The target is the ferrous iron transporter FeoA-like domain-containing protein from Acidihalobacter.

Target sequence: MSAGAARETRDSSGSSEGEFPLMLAVVGERVRVVACNGGEAMVKRLAAMGLGLGSELQLVQREGAAGAVVMQGASRMAIGLGLLHRIRVEKV

Starting nanobody (VHH), numbered sequentially along the chain: QVQLQESGGGLVQAGGSLRLSCAASGSKYPFNYGGWYRQAPGKQREFVAISAGDRTLYAGSVKGRFTISRDNAKNTVYLQMNSLEPEDTAVYYCNVEYRYRDYWGQGTQVTVSA

In silico complex, binder last:
Amino acid sequence: MSAGAARETRDSSGSSEGEFPLMLAVVGERVRVVACNGGEAMVKRLAAMGLGLGSELQLVQREGAAGAVVMQGASRMAIGLGLLHRIRVEKV
Amino acid sequence: QVQLQESGGGLVQAGGSLRLSCAASGSKYPFNYGGWYRQAPGKQREFVAISAGDRTLYAGSVKGRFTISRDNAKNTVYLQMNSLEPEDTAVYYCNVEYRYRDYWGQGTQVTVSA
Repeated sequence: MSAGAARETRDSSGSSEGEFPLMLAVVGERVRVVACNGGEAMVKRLAAMGLGLGSELQLVQREGAAGAVVMQGASRMAIGLGLLHRIRVEKV
Repeated sequence: QVQLQESGGGLVQAGGSLRLSCAASGSKYPFNYGGWYRQAPGKQREFVAISAGDRTLYAGSVKGRFTISRDNAKNTVYLQMNSLEPEDTAVYYCNVEYRYRDYWGQGTQVTVSA
């Protein structure tokens, strides 16, 4: 067990400022993926879906409590509640 | 190790109120996000309310009746539920996020009788 996570740089106020779950984006808002909950496996999963870190998305509509539809370039994608909650974004 | 303890559930008549609490322990950092989800028997877990910074979102079925709030000094997130209806009957789960990991409570039962 080498990685001392508690010893990471603790300038937390600056690094997380303006970041929020994709779930809290407003319809029409443009956002950029900056992180995700779920570690490296989830990062790889998001990248395989075209939602990797740095991806720019626009929230197009909500599907009630079940999820949302986003636009990435010309592509529309439905994102379920679990991923919508785990994807962290910043306003563009 | 982060642990969540929900409380405040129970049986209440329609029109009544309950306040759920979710106290987080085991982290040296304040949580960034707090939220509540619920699951009725035989149904999928559904979003109720979430708060992060100055952003909040409520499910349409609870907007105007439920209010999410937090007390950072106590590492606690709350859900004030007013004007309860029988369809609000469910197990309510709190969720908080620390360092890009989600933590979930074991749930607290809310039962609203007609």

All structures, and all gains, losses and neutral effects on binding, are computed rather than measured.

The first candidate, Y33->W + D102->E, leaves predicted binding about the same. In CDR1, Y33 lies against target P21 and R88, whereas tryptophan contacts P21 and H85. In CDR3, D102 hydrogen-bonds to target N37 and H85 and forms a salt bridge with R88, but glutamate keeps only the H85 bond. Binder Y100 also stops packing against target E19. These losses do not explain the neutral result, and the starting design remains the baseline.

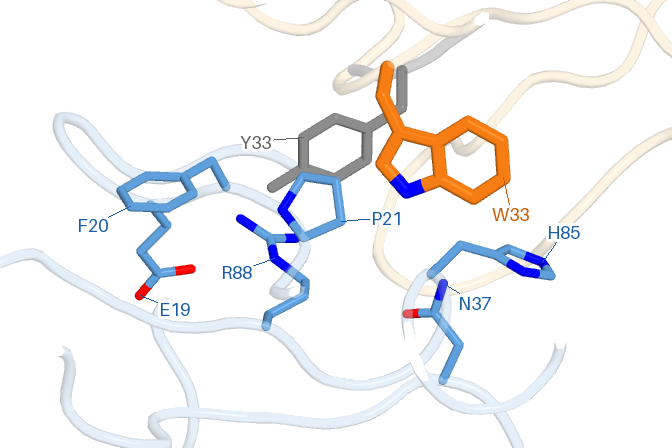
Y33->W near target P21, H85 and R88, with the old side chain in gray, the new one in orange and target residues in blue. The close-ups each come from a single predicted structure, whose polar contacts are dashed; the text goes by what most predictions agree on, which may be fewer bonds.

With E97->D, predicted binding is stronger. This CDR3 glutamate only grazes target N37 and R88, whereas aspartate forms a salt bridge with R88. The pose shifts, and binder framework residue Y37 loses its hydrogen bond to target H85. Since the charge is unchanged, the shorter side chain probably helps by placing its carboxylate better. This candidate becomes the baseline.

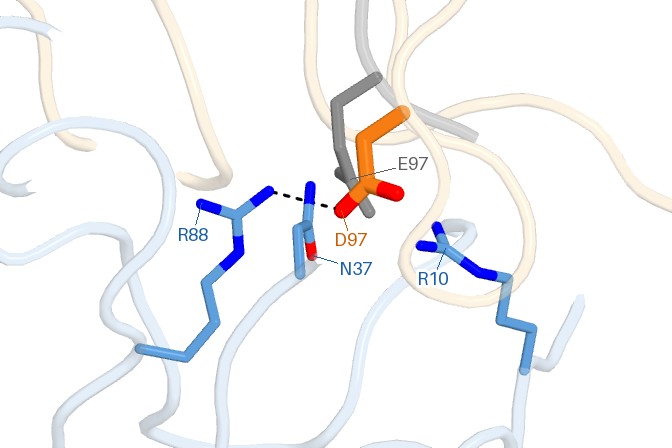
E97->D with target R10, N37 and R88.

R55->G is computed to be unfavorable. The CDR2 arginine packs against target F20 and L24, hydrogen-bonds to the L24 backbone and forms a salt bridge with E29. Glycine, in a different binding pose, only brushes target D11, S12 and L24. Arginine seems to suit this site because its long aliphatic stem can cover nonpolar surface while its charged tip reaches polar partners.

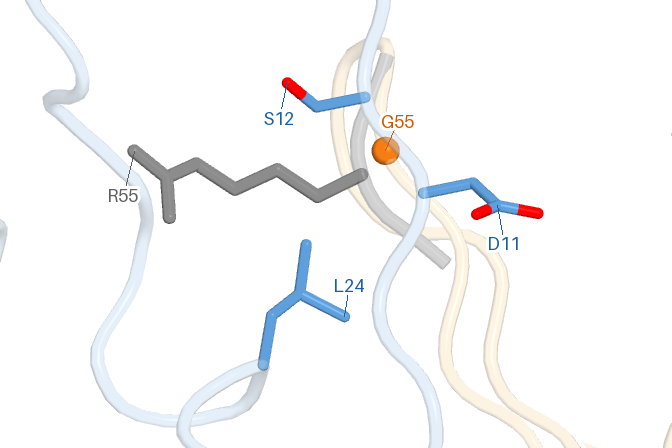
R55->G near target D11, S12 and L24, with the old binder laid onto the new pose.

For R55->W + R101->L, predicted binding is much weaker. No reliable pose emerges, so new contacts cannot be assigned. R101 in CDR3 has only a glancing contact with target N37, while R55 makes a salt bridge that tryptophan cannot reproduce. Position 55 is the likelier cause, although the pair does not separate the effects.

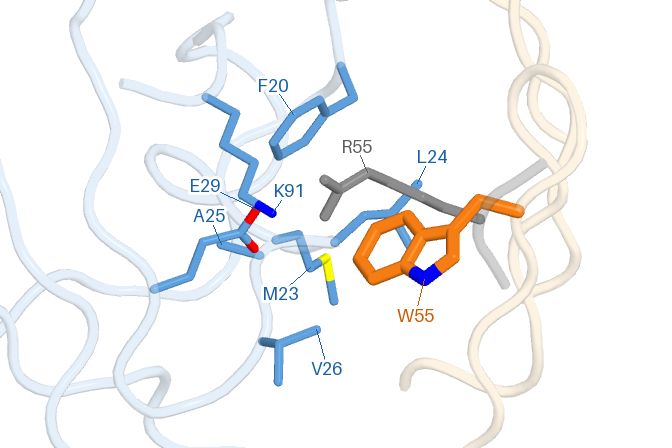
R55->W laid onto the earlier design's pose, beside target F20, L24 and E29.

N32->S + Y98->I is computed to be neutral. In CDR1, position 32 exchanges packing against target S13 for a hydrogen bond to R88, while CDR3 position 98 has no persistent target contact with either side chain. Binder Y33 gains a hydrogen bond to target N37 and packing against R88, and binder Y37 regains its bond to target H85. The added contacts bring no evident advantage, and neither mutation is kept.

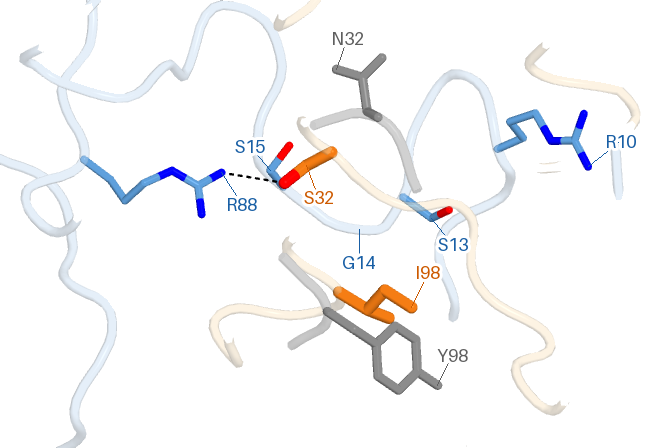
N32->S + Y98->I with target S13, S15 and R88.

D102->E, now on its own, makes predicted binding weaker. In the baseline, aspartate hydrogen-bonds to target N37 and H85 and rests against H85. Glutamate retains only the N37 bond, the pose shifts, and binder Y100 loses its packing against target R88. In this background, the extra methylene appears to carry the carboxylate away from H85 without finding it a new partner.

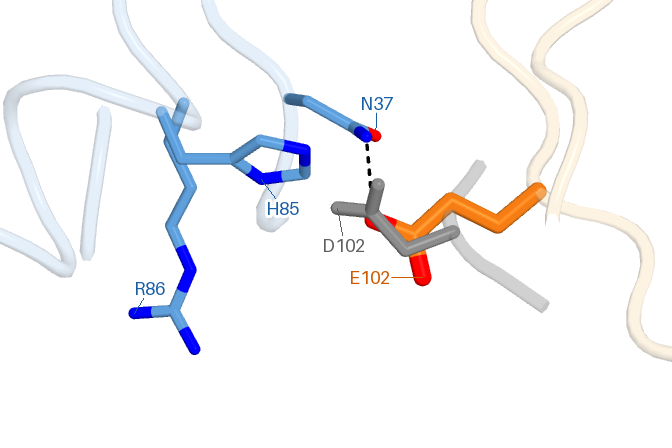
D102->E with target N37, H85 and R86.

The L57->F mutation is computed to be unfavorable. This CDR2 leucine sits against target M23 and R62, and phenylalanine keeps only the R62 contact. The flat ring may fit beside the methionine less well than a branched aliphatic group does. A restored hydrogen bond from binder Y37 to target H85 does not make up the difference.

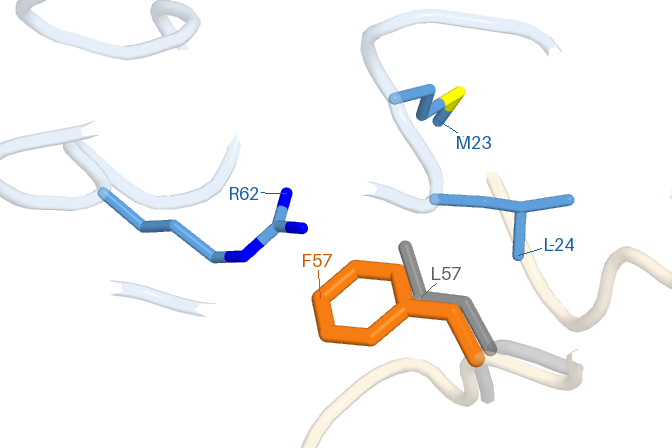
L57->F with target M23, L24 and R62.

R55->N + Y100->D gives far weaker predicted binding, with no dependable model of the complex. Asparagine lacks the reach and charge of arginine. In CDR3, Y100 hydrogen-bonds to target E19 and packs against E19, A35, N37 and R88, so aspartate would remove a broad aromatic surface and put a negative charge near E19. Either mutation could account for the loss.

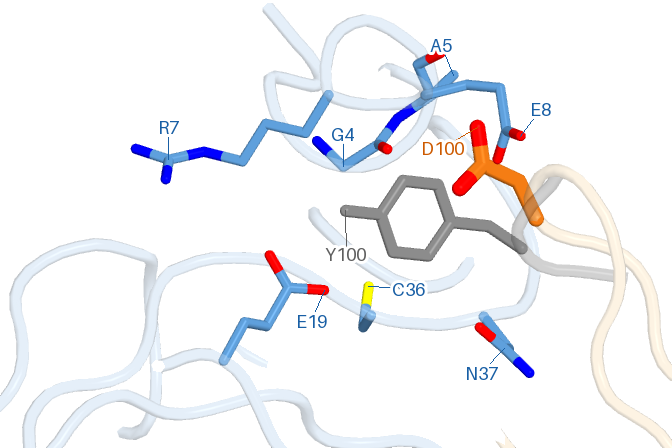
Y100->D laid onto the earlier design's pose, near target E19, C36 and N37.

The candidate R55->I + N95->P is computed to be strongly unfavorable, and its placement on the target is uncertain. Isoleucine is suitably nonpolar for target F20 and L24, but its side chain offers nothing to E29 or the L24 backbone. Binder N95 only skims target H85, though proline could distort the backbone at the base of CDR3. The separate contributions are unresolved.

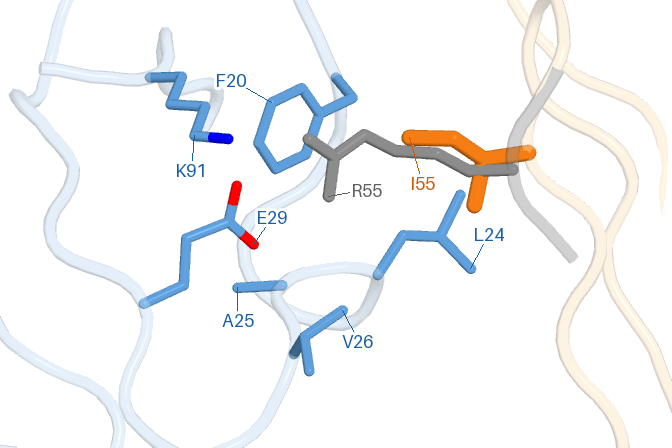
R55->I laid onto the earlier design's pose, beside target F20, L24 and E29.

After P30->F + N32->T, predicted binding is essentially unchanged. The original CDR1 residues rest against target S12 and S13, respectively, while their replacements make only marginal contact with that serine-rich stretch. Binder D97 gains packing against target R88. The serine contacts probably contribute little, or their loss is offset, and the baseline stands.

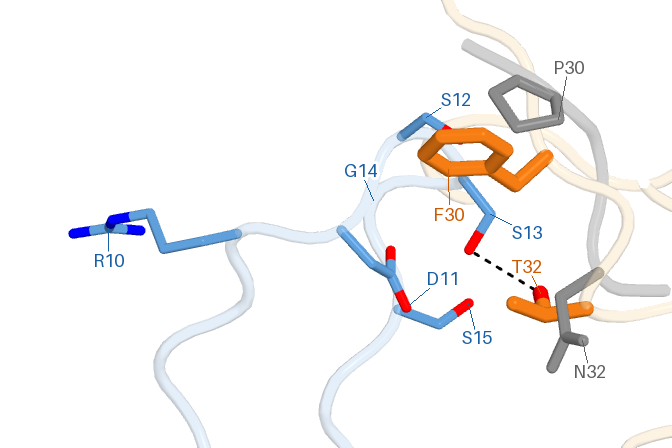
P30->F + N32->T alongside target residues R10 to S15.

D102->N is computed to be unfavorable. Asparagine is nearly the same size as aspartate, yet it loses the hydrogen bonds to target N37 and H85 and the packing against H85, leaving a faint contact with N37. This suggests that the carboxylate matters, both as an acceptor and as a negative charge near target R86 and R88.

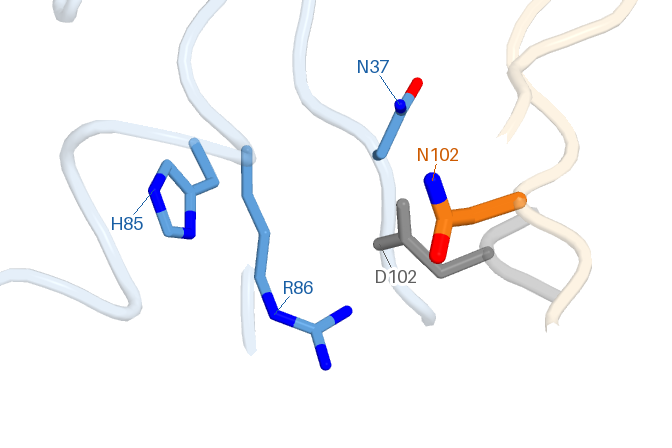
D102->N with target N37, H85 and R86.

N95->T has little effect on predicted binding. Both small polar side chains lie just within reach of target H85. Elsewhere, binder Y37 gains a hydrogen bond to target H85, and target N37 gains a hydrogen bond from binder D97 and packing from binder D102. These adjustments yield no clear benefit, and the mutation is not carried forward.

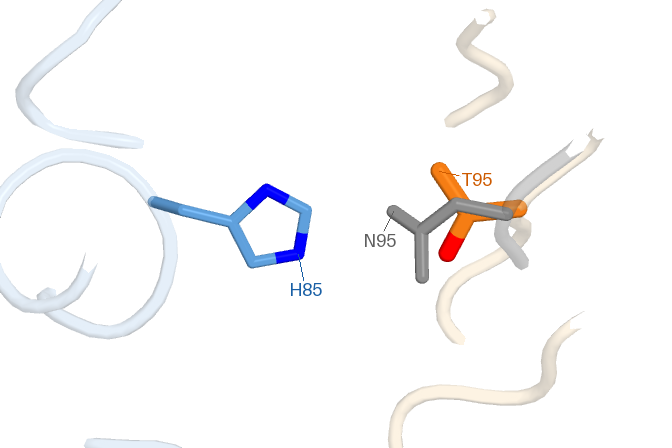
N95->T beside target H85.

R99->Q is computed to be neutral. The CDR3 arginine has only a slight contact with target R10, and glutamine has no lasting contact. The position appears peripheral to the interface, and the baseline keeps R99.

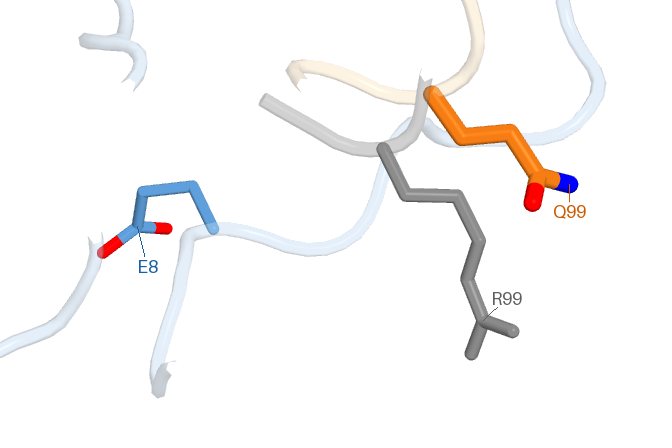
R99->Q with target E8.

With R55->F alone, predicted binding is much weaker, and the nanobody has no well-defined pose. Phenylalanine could in principle pack against target F20 and L24, but it can make neither the salt bridge to E29 nor the hydrogen bond to the L24 backbone. This single mutation suggests that hydrophobic bulk cannot stand in for arginine.

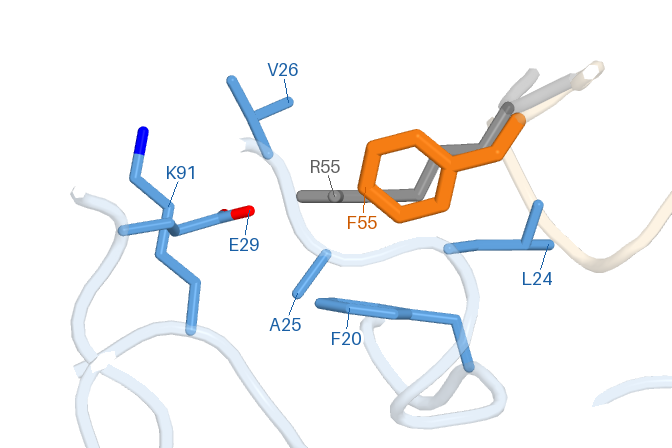
R55->F laid onto the earlier design's pose, beside target F20, L24 and E29.

Y33->V + S51->A is computed to be favorable. Valine preserves the packing against target P21 but gives up the tyrosine's packing and hydrogen bond with H85. In CDR2, serine and alanine alike only graze target L24. The contacts do not explain the gain, and neither mutation can be credited alone. Both join E97->D in the baseline.

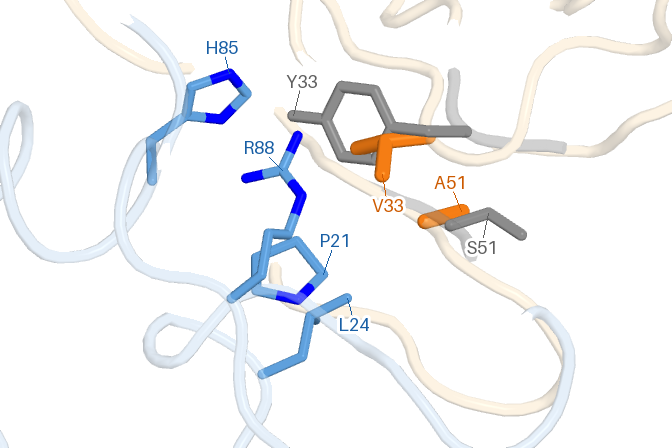
Y33->V + S51->A with target P21, L24, H85 and R88.

For A51->L + N95->H, predicted binding is weaker. Leucine still makes only marginal contact with target L24, while histidine packs against target H85, which asparagine scarcely reached. The added contact does not account for the decline. One possibility is that either larger side chain crowds its neighbors.

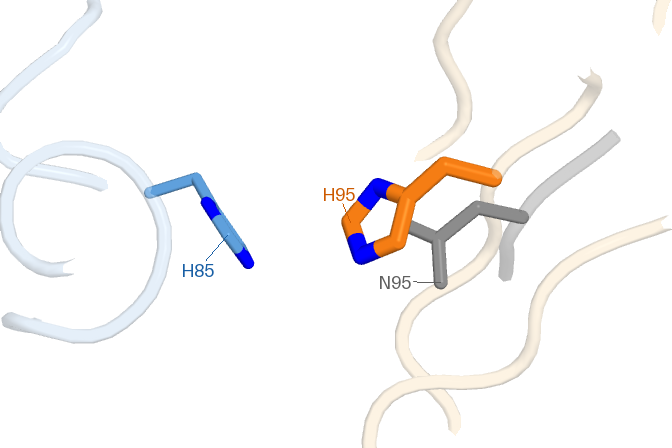
N95->H beside target H85.

The combination Y98->I + D102->E makes predicted binding stronger. Position 98 again has no persistent target contact. Position 102 trades hydrogen bonds to target N37 and H85 for packing against H85 and a salt bridge with R86, while binder Y100 loses its packing against target N37. Glutamate did not form this bridge in the earlier candidates, so its value may depend on surroundings that now include V33, A51 and I98. An indirect contribution from I98 cannot be excluded, and both mutations enter the baseline.

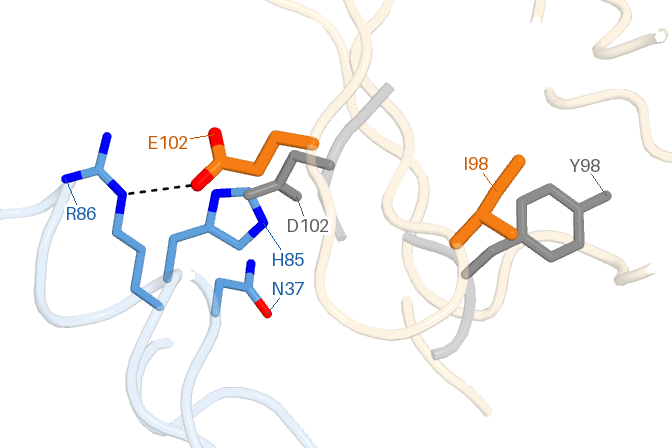
Y98->I + D102->E with target N37, H85 and R86.

L57->G + D97->N is computed to be highly unfavorable. Glycine removes the packing against target M23 and R62. D97 by now hydrogen-bonds to target N37 and H85, packs against H85 and forms a salt bridge with R88, whereas asparagine merely brushes N37 and R88. Binder N32 gains a hydrogen bond to target R88, and binder I50 and A52 settle against target P21, without compensating. Both the nonpolar and the ionic losses plausibly contribute.

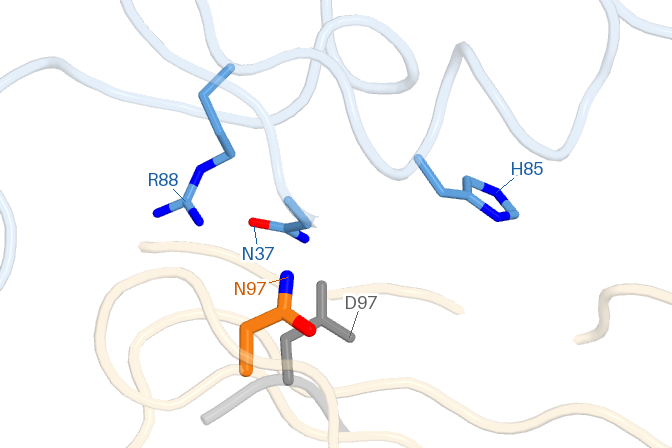
D97->N with target N37, H85 and R88.

With N32->H + D97->E, predicted binding is far weaker. Histidine replaces a faint contact with target R88 by a hydrogen bond to the E19 backbone. Glutamate keeps the hydrogen bond to target N37 and the R88 salt bridge but no longer engages H85. Together with the earlier gain from E97->D, this suggests that length matters as well as charge at position 97, although H32 may share responsibility. The baseline is retained.

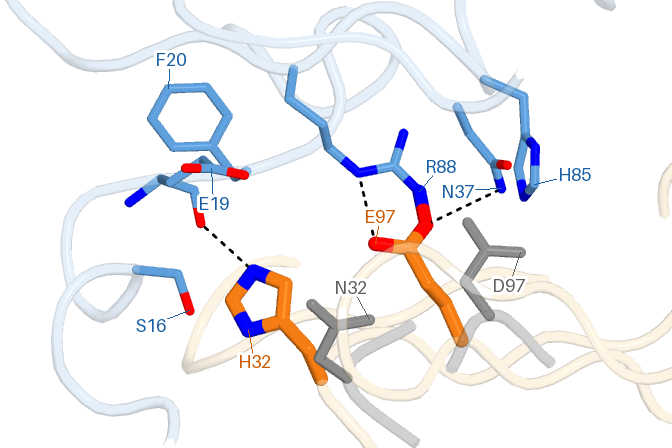
N32->H + D97->E with target E19, N37, H85 and R88.

The best design overall carries Y33->V + S51->A + E97->D + Y98->I + D102->E. Its predicted binding is much stronger than that of the starting nanobody, and its interface is modelled with confidence.

Final sequence: QVQLQESGGGLVQAGGSLRLSCAASGSKYPFNVGGWYRQAPGKQREFVAIAAGDRTLYAGSVKGRFTISRDNAKNTVYLQMNSLEPEDTAVYYCNVDIRYREYWGQGTQVTVSA

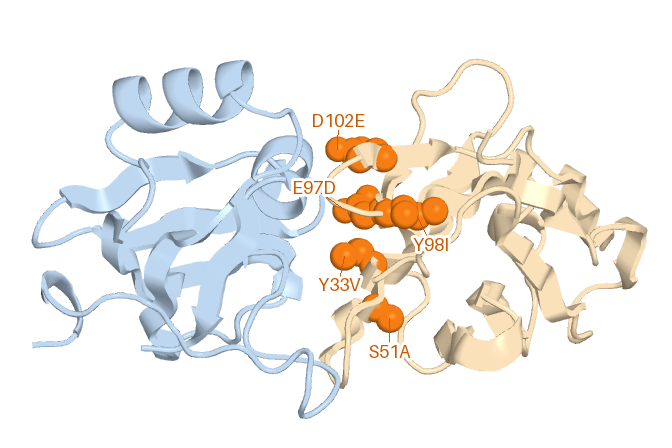
The whole final complex, with the target in pale blue, the binder in pale orange and side chains that differ from the start as orange spheres.

The predictions favor a binder that meets the target's nonpolar patch with CDR2 and its basic patch with CDR3. In CDR2, they favor arginine at 55, spanning target F20, L24 and E29 despite the nearby like charge of K91, and leucine at 57 against target M23 and R62. Binder V33, F47 and I50 extend the nonpolar cover over target P21, M23 and L24, although F47 and I50 were never varied. In CDR3, the preferred residue at 97 is the short, acidic aspartate, which engages target N37, H85 and R88. Tyrosine at 100 supplies a ring against target E19, A35 and R88 and a hydrogen bond to E19. Position 102 favors a carboxylate, with glutamate appearing useful where it can reach target R86.

The predictions argue against replacing binder R55, putting phenylalanine at 57 or removing the charge at 102. With less certainty, because the mutations came in pairs, they also disfavor glycine at 57, asparagine or glutamate at 97, aspartate at 100, proline at 95, and added bulk at 51 and 95. Binder positions 30, 98 and 99 appear more tolerant, and an extra contact does not by itself imply stronger predicted binding.